Interviewer: The target is inosine-5'-monophosphate dehydrogenase from Rhodobacterales: MTIKRLLKDLDLRVRTIKPTALISEAIIQLARDDTSALVVTDDNHLVLGILSSSDIVKYLNQNGGPLEQLLVSNLMTHDVISCDATENVERIEQLMIEHQVRHIPVTRDGKLSAVVNTLDVVRFRMQSAEAEAGQLRNYVSGVA

The starting design is a 77-residue minibinder: PPPGPRGRAEARRERVERLRRRLRRRAEAAFRRLGAPRDPGLRLRELAYLVLIARVDEEALRELEGVIERLEAEARR

Predicted complex (target, then binder):
Amino acid sequence: MTIKRLLKDLDLRVRTIKPTALISEAIIQLARDDTSALVVTDDNHLVLGILSSSDIVKYLNQNGGPLEQLLVSNLMTHDVISCDATENVERIEQLMIEHQVRHIPVTRDGKLSAVVNTLDVVRFRMQSAEAEAGQLRNYVSGVA
Amino acid sequence: PPPGPRGRAEARRERVERLRRRLRRRAEAAFRRLGAPRDPGLRLRELAYLVLIARVDEEALRELEGVIERLEAEARR
């Protein structure tokens, strides 16, 4: 079962930001786009990092510094766990568990295509299980 | 008798919303004392703090209490 099938039902509006953007800009964009994370990309849509509102809060709590000079690149997670669109959904699940991440950027030809979160995977698995159960019920009743 | 699961969830949500309102007022007061109405950089910083207070989950909101305490200390010097 490929990731492309999981993506079929997703909202594909991926919210991105440049590494050179100010953290204040990122915070406003998080609110405007109603999202908890932004994917940091360059002009070629290569994934450079991920920035979450929780990361910003942790930084402010630890350092107390002003925001005016902070760049997205200063706070973003650089070691991004991503997955190619041609791989199976099981791969996303493995990465989420192994690395304890809730969001996996999906790439096509090395470029950002979508972001899959834990809920997207759960929803996909529930829908697949219901479809499989329905097929089994039809087979047992002799309808198929 | 203790409230049921739905009543507990609503009570928690109300406590979180009260915390957001309290932190917002504290941040606004601190930024006003720092001079934010006349300083565009401070106004942008204030907006960013207010967005964080409004949007983050309860765990991050509790961490923001410490951030706001330090902001208030900055405003008093």

Where do they meet?

Designer: The binder's second and third helices cover a largely helical patch that includes the target's nonpolar I27, A31, I56, V57 and L60, along with its polar D34 and N61. All structures and binding outcomes here come from computation, not measurement.

Interviewer: The first candidate changes the binder in three places: R to Q at position 45, L to R at 52 and G to R at 66. What happens?

Designer: Predicted binding is reduced, and no reliable binding geometry emerges. In the parent sequence, R45 rests on target P66, L52 rests on target I56 and V57, and G66 has no stable contact. A charge at 52 may suit that nonpolar surface poorly, but the mutations aren't separated.

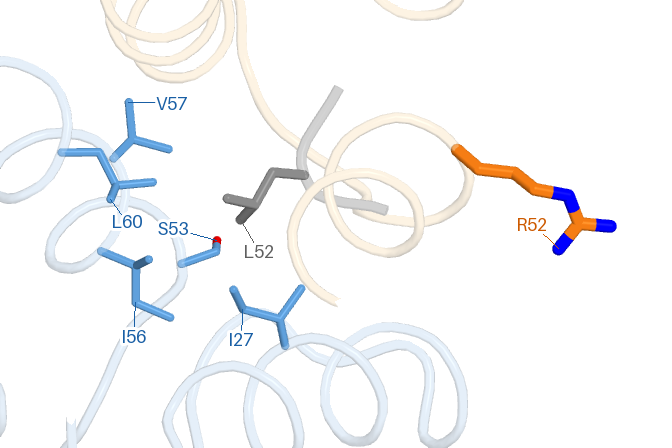
L to R at position 52, overlaid on the parent's pose, with the old side chain gray, the new one orange and target I27, S53, I56, V57 and L60 blue. Here and below, any dashes link polar atoms that lie close in one sampled model; only those that persist from model to model count as bonds in the text.

Interviewer: And L to K at position 52, alone?

Designer: The modelled interface deteriorates, leaving the binder's placement uncertain. Lysine probably pays to shed water from its charged tip where leucine sat comfortably against target I56 and V57.

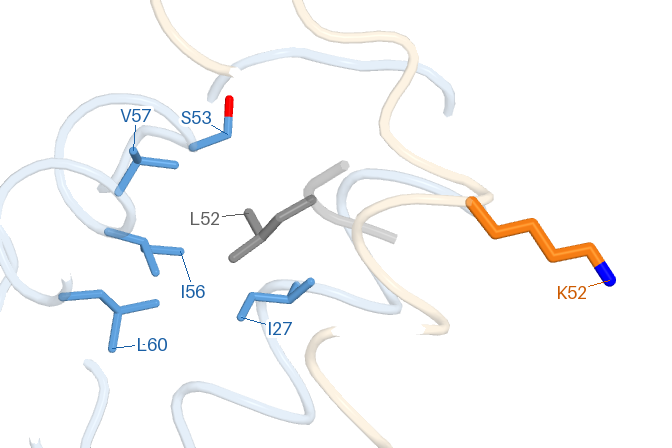
L to K at position 52, overlaid on the parent's pose near target I56 and V57.

Interviewer: What about A to R at position 48?

Designer: That is predicted to impair binding. The helix 2 alanine only grazes target I27 and L67, and with arginine there is no dependable pose. A long, charged side chain may not fit that nonpolar spot.

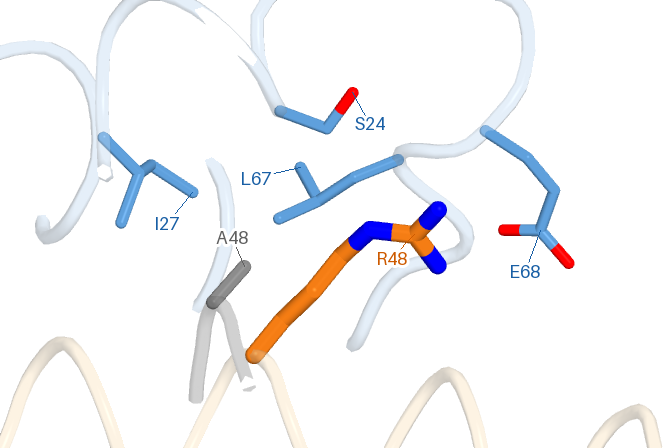
A to R at position 48, with target S24, I27, L67 and E68.

Interviewer: How does L to N at position 52 fare?

Designer: Predicted binding is reduced, again without a trustworthy pose. Asparagine is neutral, which suggests that polarity, even without charge, is a poor match for target I56 and V57.

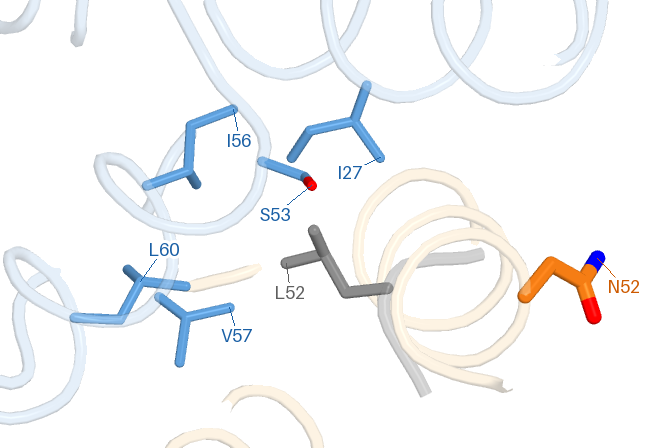
L to N at position 52, overlaid on the parent's pose near target I56 and V57.

Interviewer: In helix 3, what does E to R at position 63 do?

Designer: The modelled interface deteriorates. Glutamate hydrogen-bonds to target N61, while the arginine candidate can't be placed with confidence. Reversing the charge and lengthening the side chain may disturb that contact.

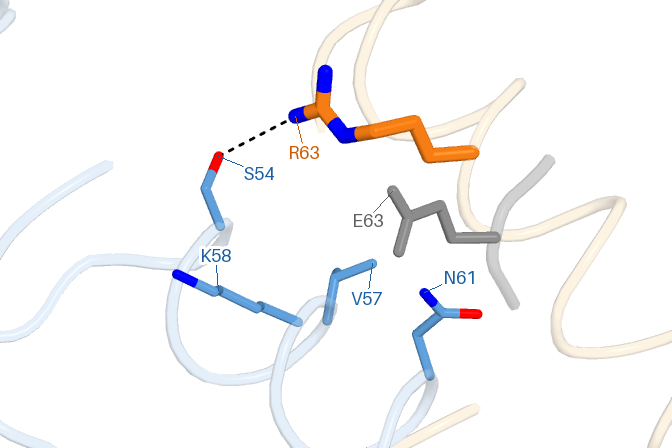
E to R at position 63, with target S54, V57, K58 and N61.

Interviewer: And L to Q at position 64?

Designer: It is predicted to impair binding. Leucine in helix 3 lies against target V57, a nonpolar contact that glutamine's amide would probably serve less well, though the new pose is too uncertain to tell.

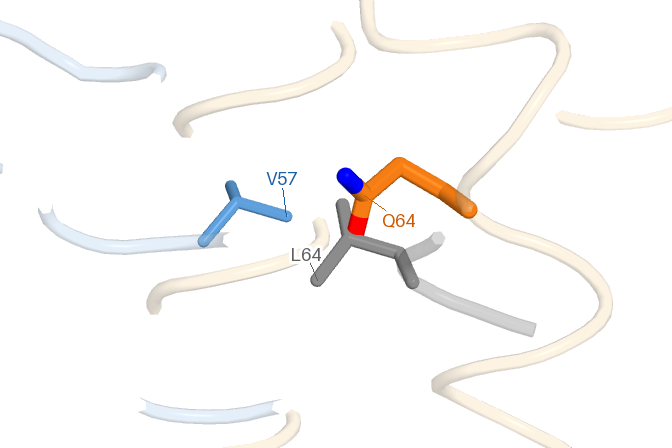
L to Q at position 64, overlaid on the parent's pose beside target V57.

Interviewer: What about L to K at position 64?

Designer: Predicted binding is reduced, with no clear docking arrangement. Lysine has a hydrocarbon stem, but presumably can't reproduce leucine's fit against target V57.

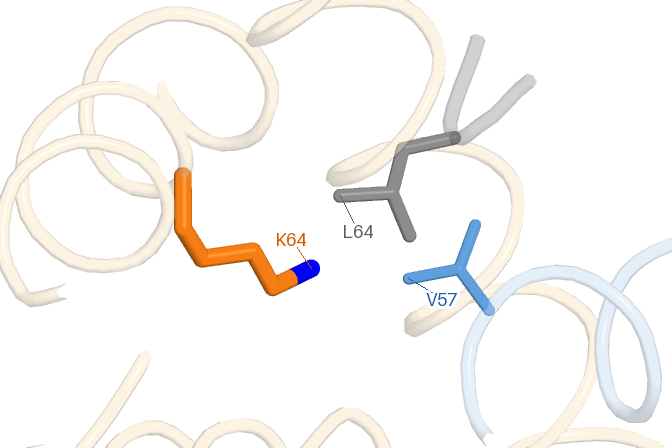
L to K at position 64, overlaid on the parent's pose beside target V57.

Interviewer: Suppose helix 2 takes L to I at position 47, L to E at 52 and R to L at 55.

Designer: The modelled interface deteriorates, and the pose is unresolved. L47 has no lasting contact, but R55 touches target A31 and forms a salt bridge with target D34, which leucine cannot make. Glutamate also makes position 52 polar, so the causes can't be separated.

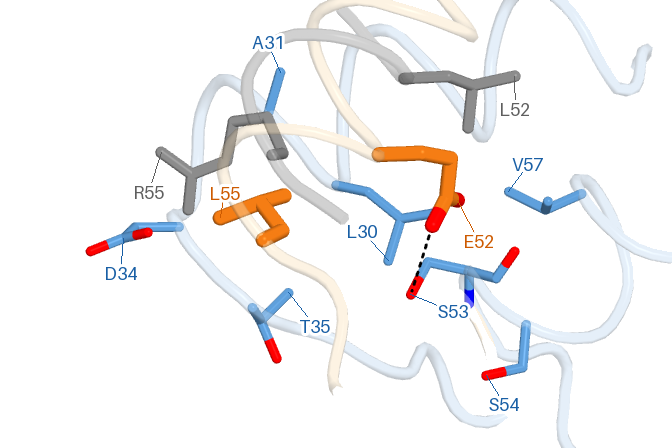
L to E at position 52 and R to L at 55, with target A31, D34, S53 and V57.

Interviewer: How about R to V at position 55, A to V at 60 and V to L at 67?

Designer: Predicted binding is essentially unchanged, so the starting design remains the parent sequence. V55 loses the salt bridge and only skims the target, while binder positions 60 and 67 keep their contacts with target V57, and L60 and N61, respectively. Binder R70 loses its hydrogen bond to the target's N61 backbone, but binder L52 reaches target S53, and binder D57 and E59 gain salt bridges to target R102. Gains and losses may cancel.

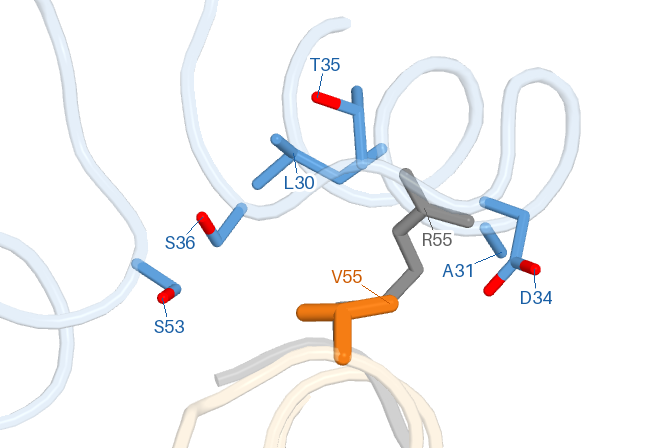
R to V at position 55, with the old binder overlaid on the new pose near target A31, D34 and T35.

Interviewer: And L to I at position 64?

Designer: This is predicted to impair binding, and yields no convincing pose. Isoleucine is just as nonpolar but branches nearer the backbone. Taken with glutamine and lysine, that suggests leucine's shape matters against target V57, or within the helix itself.

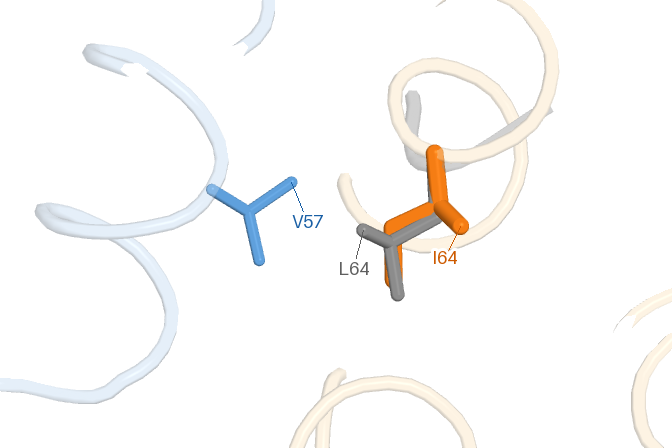
L to I at position 64, beside target V57.

Interviewer: What does R to K at position 55 do?

Designer: The modelled interface improves, and this becomes the parent sequence. Lysine trades arginine's salt bridge with target D34 for hydrogen bonds to the backbone of target L30, R32 and T35. Its compact ammonium group probably suits the backbone oxygens where that helix turns into a loop. Binder L52 also gains contact with target S53.

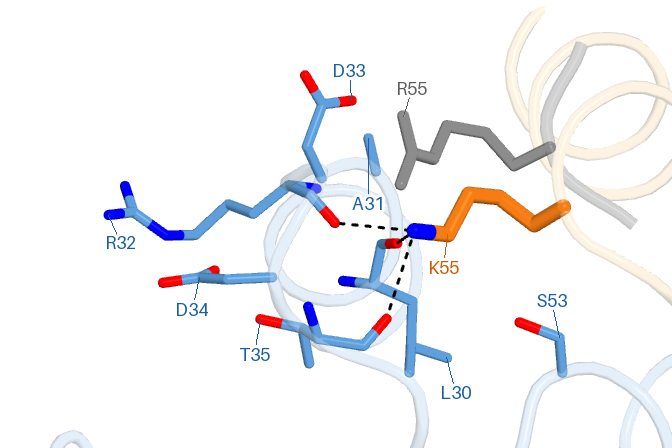
R to K at position 55, with target L30, R32, D34 and T35.

Interviewer: And V to A at position 67?

Designer: Predicted binding is improved, so the mutation is carried forward. Alanine keeps valine's contacts with target L60 and N61 and adds a backbone hydrogen bond with N61. Binder L44 now meets target L67, and binder R45 bonds to the target's G64 backbone. The smaller side chain may let helix 3 settle closer.

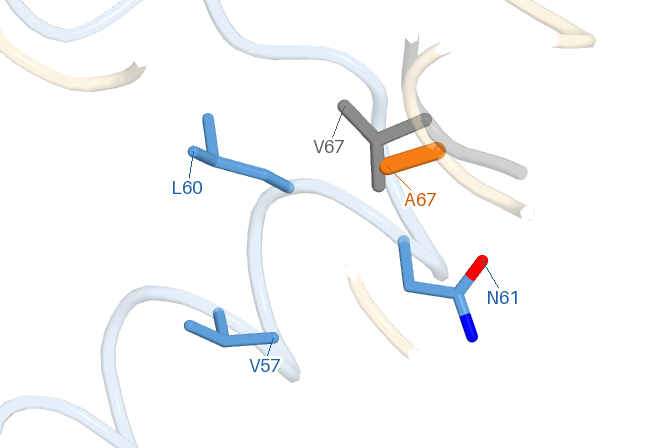
V to A at position 67, with target V57, L60 and N61.

Interviewer: What about V to Y at position 51?

Designer: The modelled interface deteriorates sharply. Valine in helix 2 nestles against target I27 and A31, whereas tyrosine keeps only A31. Binder L44 loses target L67 and E68, and binder K55 loses its bond to target R32, suggesting that the bulky ring displaces the helix.

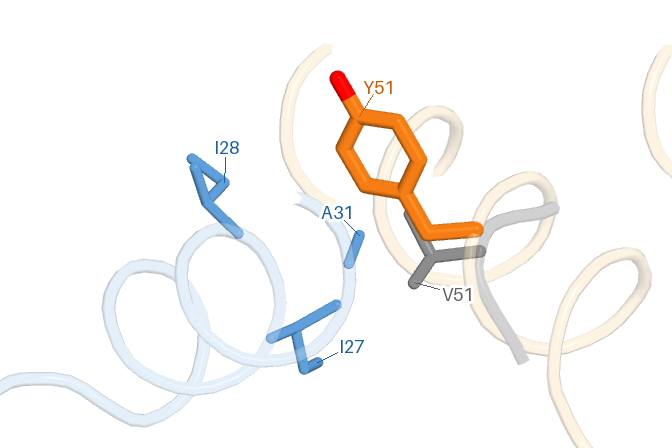
V to Y at position 51, with target I27, I28 and A31.

Interviewer: How does a candidate with P to E at position 37, K to R at 55 and A to T at 60 fare?

Designer: Predicted binding is greatly reduced. Loop position 37 makes no consistent contact either way, and T60 packs against target V57, which alanine only brushed. R55 regains target D34 but gives up lysine's backbone bonds, while binder L44 and L52 lose contacts. The earlier single mutation makes position 55 a likely contributor, though perhaps not the only one.

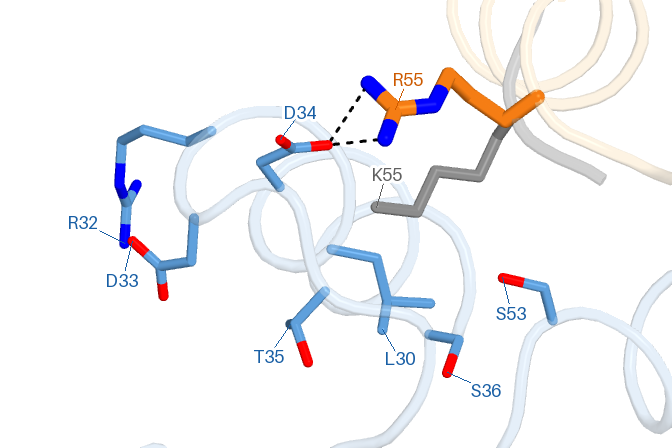
K to R at position 55, with target L30, R32, D34 and T35.

Interviewer: And L to V at position 52, A to T at 60 and G to P at 66?

Designer: Together they are predicted to improve binding, and all three join the parent sequence. V52 stays nonpolar and retains leucine's contacts with target S53, I56 and V57. T60 packs against target V57 and hydrogen-bonds to target R102, plausibly using both its methyl and its hydroxyl. Proline, like glycine, hardly reaches target N61. Binder L47, V51 and V56 gain contacts with target I27, L30 and S53 respectively, though binder K55 stops packing against L30. No single mutation can take the credit.

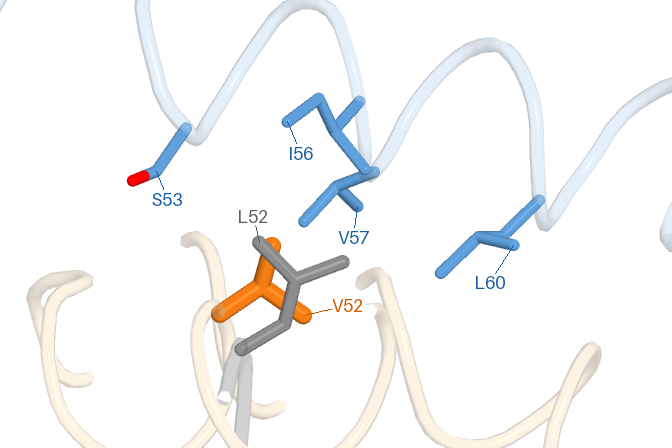
L to V at position 52, with target S53, I56, V57 and L60.

Interviewer: What does R to L at position 45 do?

Designer: Predicted binding is about unchanged, and the parent sequence keeps arginine. Leucine swaps a hydrogen bond to the target's G64 backbone for packing against target G64, G65 and L67, apparently an even trade.

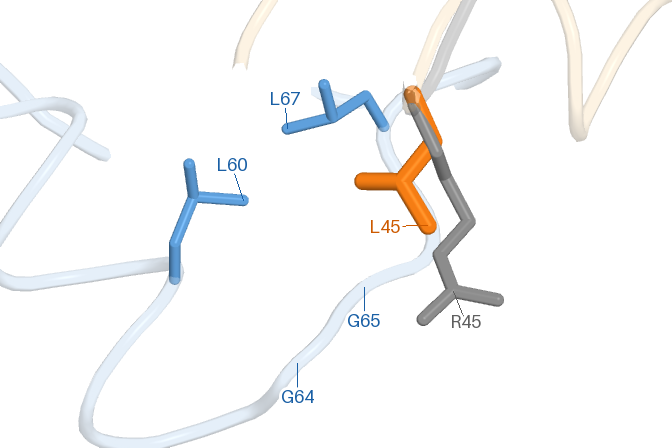
R to L at position 45, with target L60, G64, G65 and L67.

Interviewer: How about R to A at position 6, E to Y at 63 and E to A at 74?

Designer: The modelled interface deteriorates. Positions 6 and 74 have no regular target contact before or after. E63 has a backbone hydrogen bond with target N61, whereas tyrosine only skims target V57 and N61. That loss may matter, but the alanines could also affect the binder's helices.

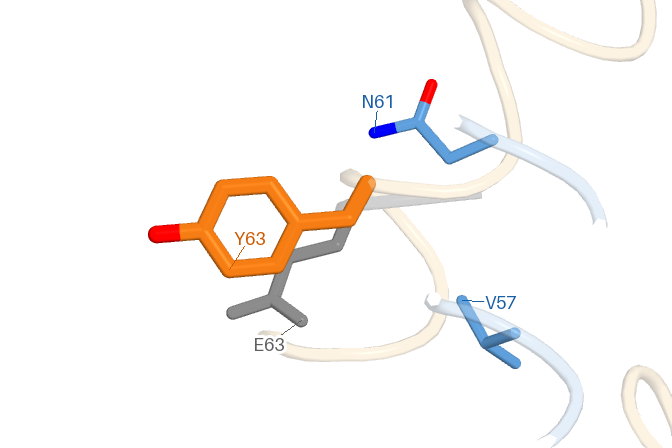
E to Y at position 63, with target V57 and N61.

Interviewer: And D to N at position 57?

Designer: That is predicted to impair binding severely. This loop aspartate forms a salt bridge with target R102, while asparagine holds no steady contact. Binder E63 also loses its bond with target N61, and binder L64 loses target L60. The two side chains are similar in size, so the charge probably helps anchor this region.

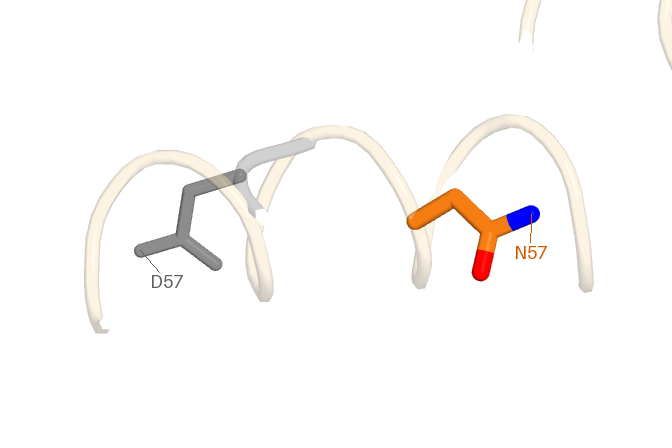
D to N at position 57, with the old binder overlaid on the new pose and no target residue near enough to draw.

Interviewer: Which design is best overall?

Designer: It carries V52, K55, T60, P66 and A67. Predicted binding is greatly improved over the start, and the modelled interface is a confident one. Its sequence is: PPPGPRGRAEARRERVERLRRRLRRRAEAAFRRLGAPRDPGLRLRELAYLVVIAKVDEETLRELEPAIERLEAEARR

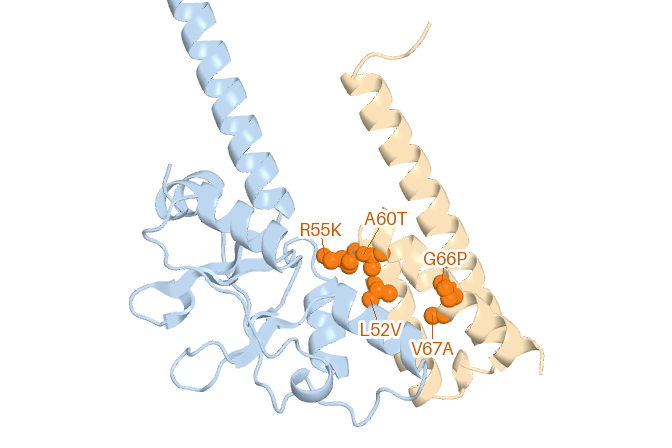
The final complex, with the target pale blue, the binder pale orange and side chains that differ from the start as orange spheres.

Interviewer: What does this target want from a binder?

Designer: The predictions favor a closely fitted nonpolar core: binder V51 on target I27, L30 and A31, valine or leucine at 52 on target I56 and V57, and leucine at 64 on target V57 and L60. Small alanines suit binder positions 48 and 67, while 45 accepts arginine or leucine.

Around that core, they favor lysine at 55 for the target's backbone at L30, R32 and T35, aspartate at 57 for target R102, and glutamate at 63 beside target N61. Binder E59 and T60 also engage R102, though neither is tested alone. They disfavor polar side chains at 52 or 64, isoleucine at 64, arginine at 48 or 63, a bulky ring at 51 and losing the negative charge at 57.